A nanobody against a STAS/SEC14 domain-containing protein

The target is a STAS/SEC14 domain-containing protein. Its site combines a largely hydrophobic helical surface with a more polar neighbouring loop and helix.

Target sequence: MNNENPRIEWSQISGKECLRFIFGERLTVKEAEVAISEWRKAFQSRIDKSIILIWDCNKMKGYDSDARVKWTEALKEMKSQIDSIWLISESQIIRMGASVMGFFTSLEIKAISSEAEIAV

Starting nanobody sequence: QVQLQESGGGLVQAGGSLRLSCAASGRTSSLVTMGWFRQAPGKEREFVAAVILIIGKTYYADSVKGRFTISRDNAKNTVFLQMNSLKPEDTAVYYCAGDVEGDFFFDTEENFYWGKGTQVTVSS

Predicted complex (target, then binder):
Amino acid sequence: MNNENPRIEWSQISGKECLRFIFGERLTVKEAEVAISEWRKAFQSRIDKSIILIWDCNKMKGYDSDARVKWTEALKEMKSQIDSIWLISESQIIRMGASVMGFFTSLEIKAISSEAEIAV
Amino acid sequence: QVQLQESGGGLVQAGGSLRLSCAASGRTSSLVTMGWFRQAPGKEREFVAAVILIIGKTYYADSVKGRFTISRDNAKNTVFLQMNSLKPEDTAVYYCAGDVEGDFFFDTEENFYWGKGTQVTVSS
């Protein structure tokens, strides 16, 4: 049983590997460190594959600034294996934060209001 | 340190317009986003509009989309909120907010700067 925030699990959409992160209400820096370690291991287990990231932020209300900083550095580290990034939140503010993160990492983070909008 | 100064609030009749200004001073080169929140009596502070300063992308609460426009003057470190077709429901204290880390979606005081607020009152 995994009680971690975020919970990280594999899935597939149209035959493409997806790594799904399901976030709780607030991401602490310690939780981010643990999740990044798991994320790194997951990508290493698929070293020659491009992977779709799905960030389910429907419950998210915030995160520690240091957690965001570490998350941004992890994105830069693992960028070459990322196919696309989908962030799910009904909050305009959370989707705006995704755009800021995408700008500073030179990654397109597709911030959407519903999982039904994912297109692969 | 960043200081934010709002201006342009006042009393206006329903259907009217107001333009709010927020001038930033101090270490303004560190600002990533600027925007507006509002708080009506007895209600929680709510998001109104924001702009990511370097790229100009804007965001609006659904309740103001199509009526309010946020804009920026980067040379003067100023953002504006043009408020058209004002309704009594828009009556609130409007706060300018600035964020140096790009974590604008959190009301954490470590990375947020707030103005003192300017009153907007829309009479019916």

Numbering runs sequentially along each chain and follows no antibody scheme. The structures are models, and every effect on binding is an estimate that no experiment has tested.

At the outset, the nanobody's CDR2 lies against target Met96, Ser99, Val100 and Phe103, while CDR3 reaches target Tyr63 and Arg68. Each candidate carries one or two replacements in the nanobody and is compared with the reference, the best design so far.

The first candidate is Tyr59Val + Phe106Met. Binder Tyr59, in CDR2, rests on target Met96 and hydrogen-bonds to Ser99, while Phe106, in CDR3, only grazes target Lys61, Gly62 and Tyr63. The candidate is predicted to underperform the reference. No reliable pose emerges. Valine has neither the ring nor the hydroxyl of tyrosine, a plausible cause, but the two replacements cannot be judged separately.

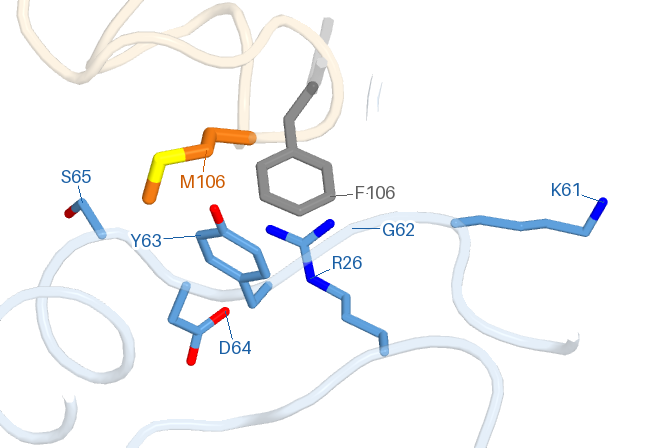
Phe106Met beside target Arg26 and the Lys61 to Ser65 stretch, with the old side chain gray, the new one orange and target residues blue. Throughout, dashed lines are the polar contacts of just the one model drawn; the text counts only contacts that most of the models share.

Ile52Leu + Thr108Tyr alters a CDR2 residue seated on target Met96, Ser99 and Val100, and a CDR3 residue that brushes target Arg26. This variant probably binds far worse. Its placement on the target is uncertain, so the fault could lie with leucine's different branching, tyrosine's bulk, or both.

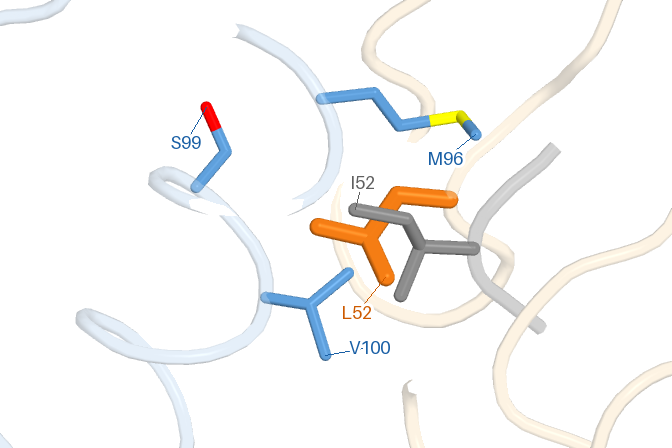
Ile52Leu with target Met96, Ser99 and Val100.

Asp107Gly removes a CDR3 side chain that has no lasting contact with the target. Once it is in the sequence, affinity is expected to be lower. Gly107 makes only glancing contact with target Tyr63, Ile93 and Ile94. Glycine allows more backbone freedom, so the aspartate may have been helping to hold the loop's shape.

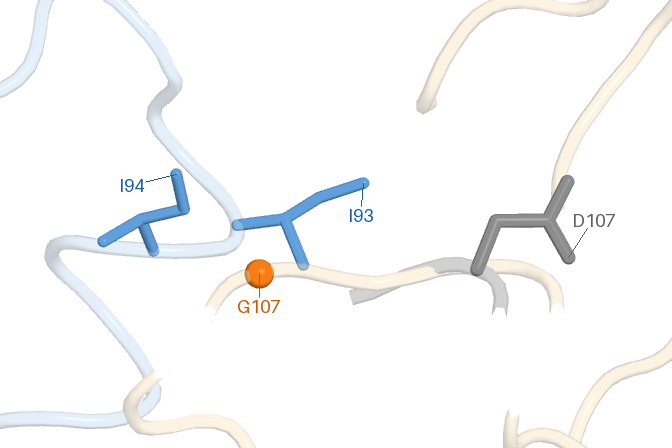
Asp107Gly near target Ile93 and Ile94, with the old binder superimposed on the new pose.

Tyr59Thr + Thr108Lys changes the tyrosine that meets target Met96 and Ser99, together with the threonine at the fringe of Arg26. The modelled complex is much less tight than the reference, and its geometry is unresolved. Threonine keeps a hydroxyl but may be too short to reach the serine, while lysine could bring positive charge near the arginine.

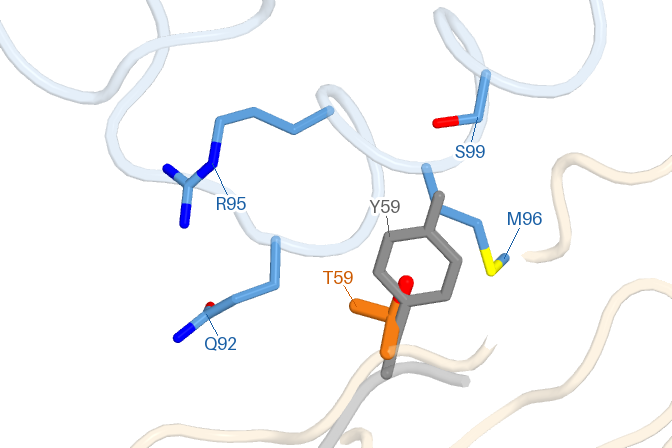
Tyr59Thr with target Gln92, Arg95, Met96 and Ser99.

Phe106Gln replaces, on its own, the ring that skims target Lys61, Gly62 and Tyr63. This candidate is computed to outperform the reference and takes its place. Gln106 lightly touches target Ser65, and neighbouring binder Phe105 now packs against target Gly62. A polar amide may suit this loop edge better than a hydrophobic ring with little to cover.

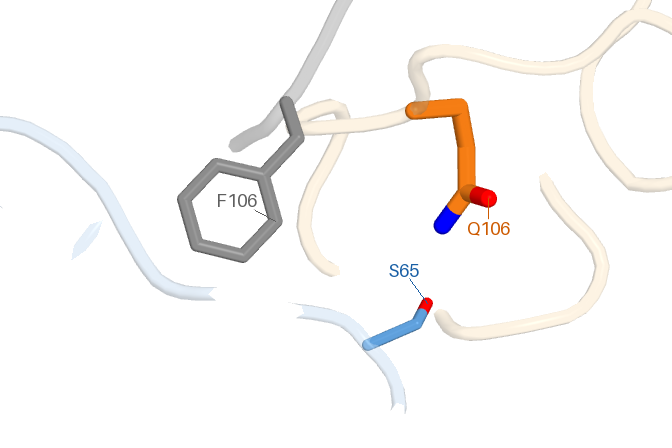
Phe106Gln near target Ser65, with the old binder superimposed on the new pose.

In Ala50Tyr + Asp103Leu, the CDR2 alanine being replaced sits against target Met96. The CDR3 aspartate lies on target Tyr63, hydrogen-bonds to it and forms a salt bridge with Arg68. The variant probably binds much more weakly, and it cannot be placed with confidence. Leucine can supply neither polar bond, and tyrosine may overfill the space beside the methionine; either could be enough.

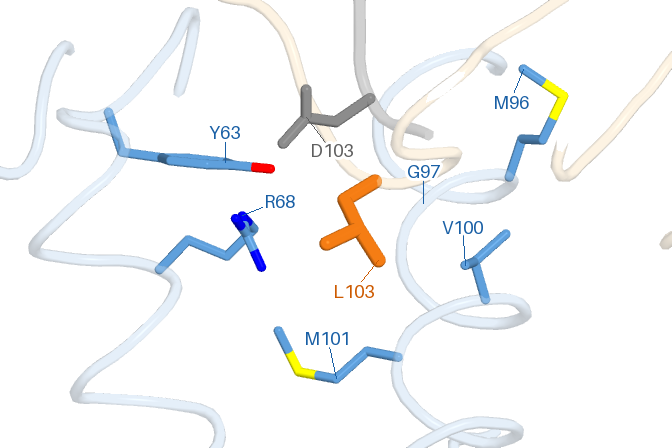
Asp103Leu with target Tyr63, Arg68, Met96, Gly97, Val100 and Met101.

Phe104Trp enlarges the binder's CDR3 ring that leans on target Met96. With this replacement, predicted affinity falls. Trp104 finds no stable contact, and binder Phe105 loses its packing on target Gly62. The larger indole apparently does not settle into the loop as it stands.

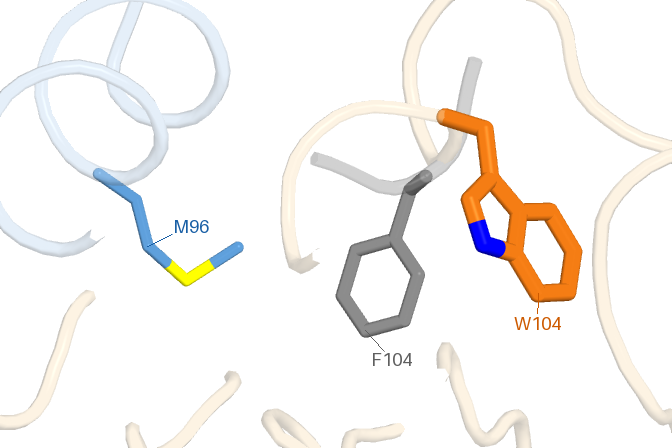
Phe104Trp with target Met96.

Tyr59Met + Asp103Gly acts on both sides of the site. Binder Tyr59 now covers target Arg95 as well as Met96 and bonds to Ser99, while Asp103 engages target Tyr63 and Arg68. The complex is predicted to be far less tight than the reference. There is no trustworthy pose to inspect, but neither new side chain can reproduce the old polar bonds, and their loss is a reasonable suspect.

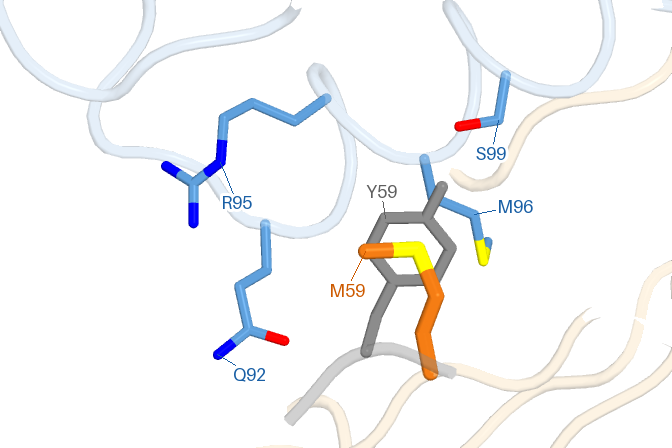
Tyr59Met with target Gln92, Arg95, Met96 and Ser99.

Phe104Tyr adds only a hydroxyl to the binder ring resting on target Met96. In the model, the candidate falls far short of the reference. Tyr104 lies instead against target Ser65 and Arg68 and hydrogen-bonds to the arginine. Binder Glu101 loses its packing and salt bridge with Arg68, and Asp103 loses its hydrogen bond to target Tyr63. The new bond seems to come at the expense of a more valuable polar network.

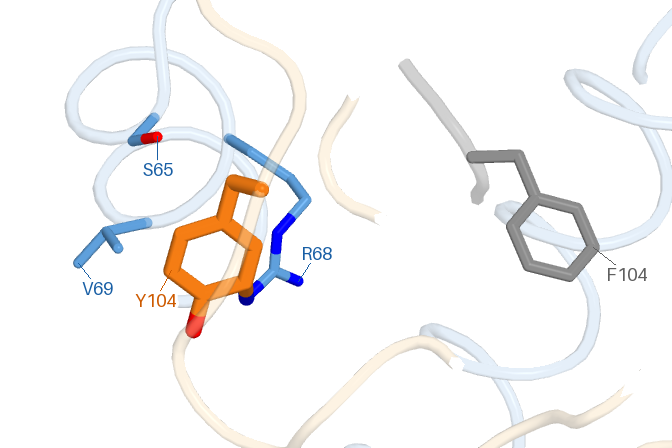
Phe104Tyr with target Ser65, Arg68 and Val69, the old binder superimposed on the new pose.

Ile54Met + Tyr59Val changes two CDR2 residues, the isoleucine on target Phe103 and the tyrosine on target Arg95, Met96 and Ser99. The variant probably binds far worse, with no dependable pose. Each candidate lacking Tyr59 has lost ground, which suggests that it anchors the interface, although a second replacement has always accompanied it.

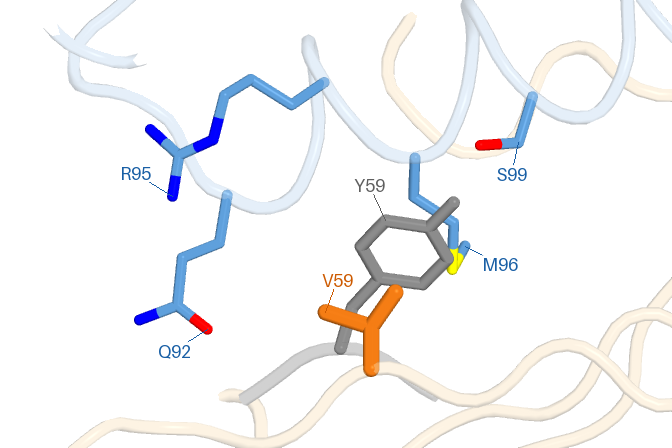
Tyr59Val with target Gln92, Arg95, Met96 and Ser99.

Ile52Val + Glu101Gly shortens two side chains. Binder Ile52 contacts target Met96, Ser99 and Val100; Glu101, in CDR3, hydrogen-bonds to target Ser65 and lies against Arg68 in a salt bridge. With both replacements present, affinity is expected to drop. Val52 keeps Met96 and Val100 but no longer reaches Ser99, and Gly101 holds Arg68 only through a backbone hydrogen bond. Binder Asp103 gains packing on Arg68 but loses its bond to Tyr63, and binder Lys57 loses one to Ser99. Thinner packing and the missing charge may both contribute.

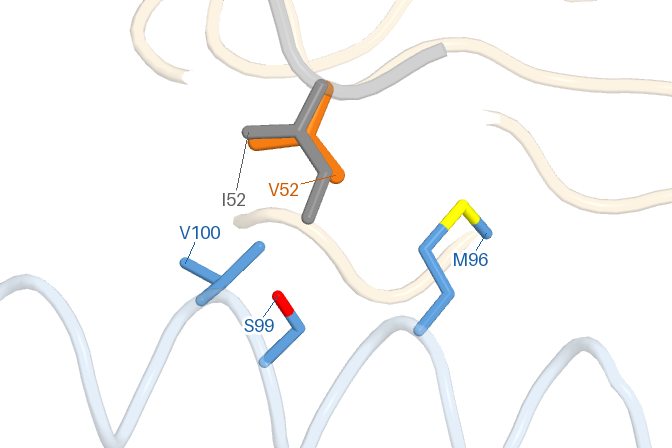
Ile52Val with target Met96, Ser99 and Val100.

Ile54Ala + Gly102Tyr trims the binder's contact with target Phe103 and enlarges a CDR3 glycine that just reaches target Met96, Gly97 and Val100. The modelled complex is much weaker than the reference, and no convincing pose is found. Alanine may leave the phenylalanine uncovered, or tyrosine may lack room so close to the helix.

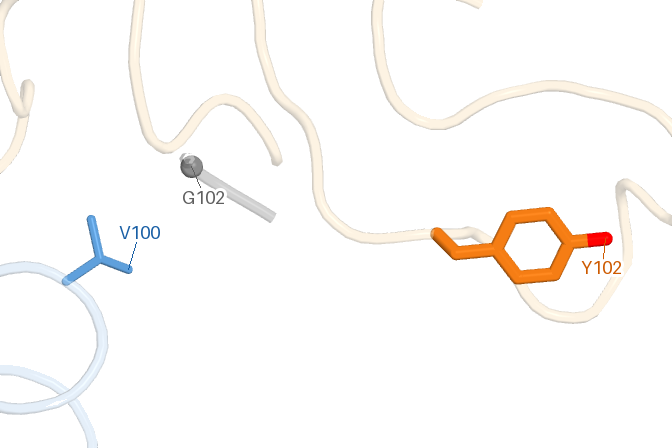
Gly102Tyr near target Val100, with the variant superimposed on the earlier design's pose.

Val100Glu + Phe104Trp pairs two CDR3 replacements. The binder's Val100 has no persistent target contact, and its Phe104 rests on target Met96. The candidate is predicted to outperform the reference and succeeds it. Trp104 now packs on both Ile93 and Met96. Binder Tyr59 adds contact with target Gln92 and Asp103 with Arg68, although the bond from Lys57 to Ser99 is absent. Because tryptophan alone lost ground against the same reference, Glu100 appears to make the difference. It has no steady hold on the target itself and may instead help the loop present the indole; its effect without tryptophan is unknown.

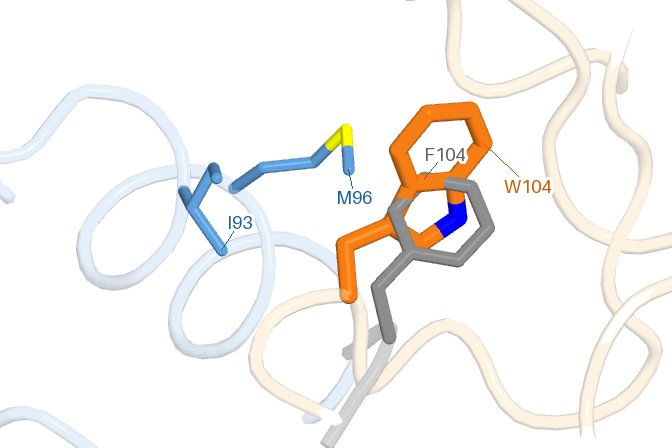
Phe104Trp with target Ile93 and Met96.

Ile54Val removes one carbon from the CDR2 side chain on target Phe103. The variant probably binds about equally, and the reference stays. Val54 still packs on the ring, suggesting that a smaller branched side chain suffices here.

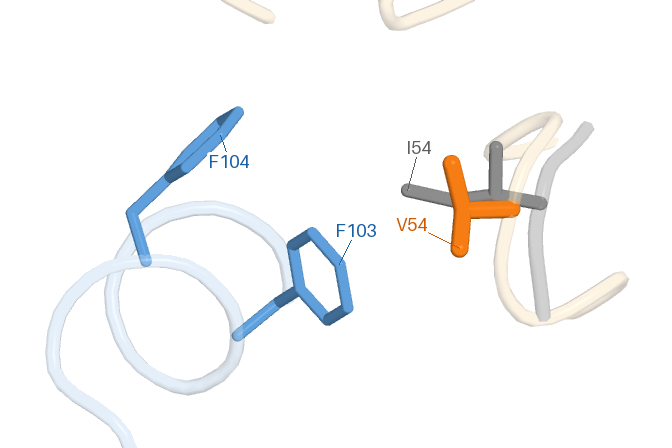
Ile54Val with target Phe103 and Phe104.

Phe105Asn replaces a CDR3 ring that lies across target Gly62, Tyr63 and Ile93. Once it is in the sequence, computed affinity is higher, and the candidate becomes the reference. Asn105 stays against Gly62 and hydrogen-bonds to the backbone of Tyr63, while binder Asp103 gains a hydrogen bond to target Ser65. A small amide can pair with backbone groups that a phenyl ring merely covers, which likely explains the gain.

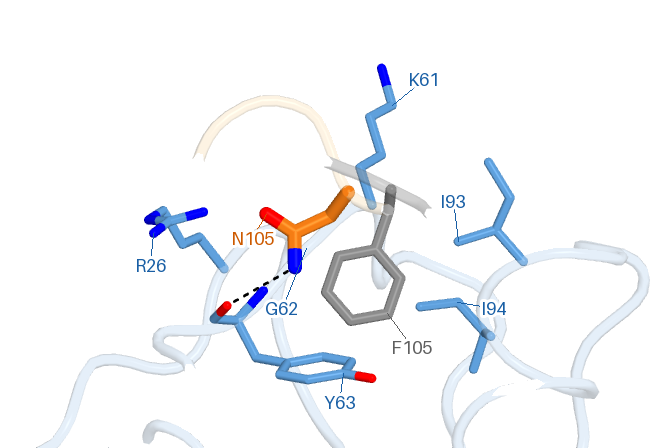
Phe105Asn with target Arg26, Lys61, Gly62, Tyr63, Ile93 and Ile94.

Ile52Leu, now by itself, moves the branch point of the binder side chain seated on target Met96, Ser99 and Val100. The complex is predicted to be far less tight than the reference. Leu52 touches the same residues, but binder Val32 in CDR1 loses target Phe104, and Tyr59 loses Arg95. The altered shape may shift the nanobody on the helix, though these contacts hardly explain so large a penalty.

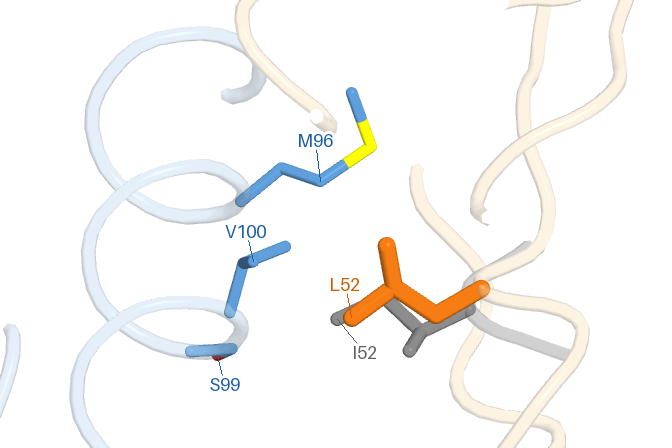
Ile52Leu with target Met96, Ser99 and Val100.

The best design therefore carries Val100Glu + Phe104Trp + Phe105Asn + Phe106Gln, all in CDR3. It is predicted to bind far better than the starting nanobody, and its interface is modelled with confidence.

Final nanobody sequence: QVQLQESGGGLVQAGGSLRLSCAASGRTSSLVTMGWFRQAPGKEREFVAAVILIIGKTYYADSVKGRFTISRDNAKNTVFLQMNSLKPEDTAVYYCAGDEEGDWNQDTEENFYWGKGTQVTVSS

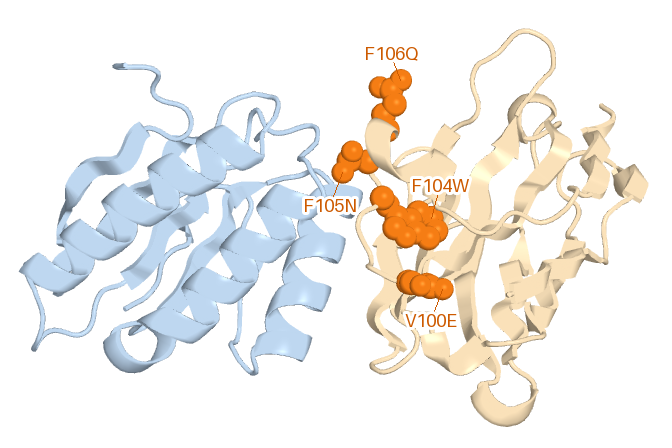
The whole final complex, with the target pale blue, the binder pale orange and side chains that differ from the start as orange spheres.

On the helical surface, the predictions favor closely fitted hydrophobic side chains. Target Met96 is the hub, met by binder Thr33, Ala50, Ile52, Tyr59 and Trp104. Position 52 prefers isoleucine to leucine, whereas position 54 accepts isoleucine or valine against target Phe103. Tyrosine at 59 offers both a ring for packing and a hydroxyl for target Ser99. Tryptophan at 104 is favored only in company with Glu100.

On the polar side, the predictions favor acids at binder positions 101 and 103 facing target Arg68, and amides at 105 and 106 along the loop. Asp107 is also worth keeping: in the final model it forms a salt bridge with target Arg26, despite lying near the like charge of Asp64.

The models argue most directly against leucine at 52, tyrosine at 104 and glycine at 107. Bulk at 50 or 102, replacing Thr108, and giving up Tyr59 or either acid facing Arg68 also look risky, though that evidence comes only from paired replacements.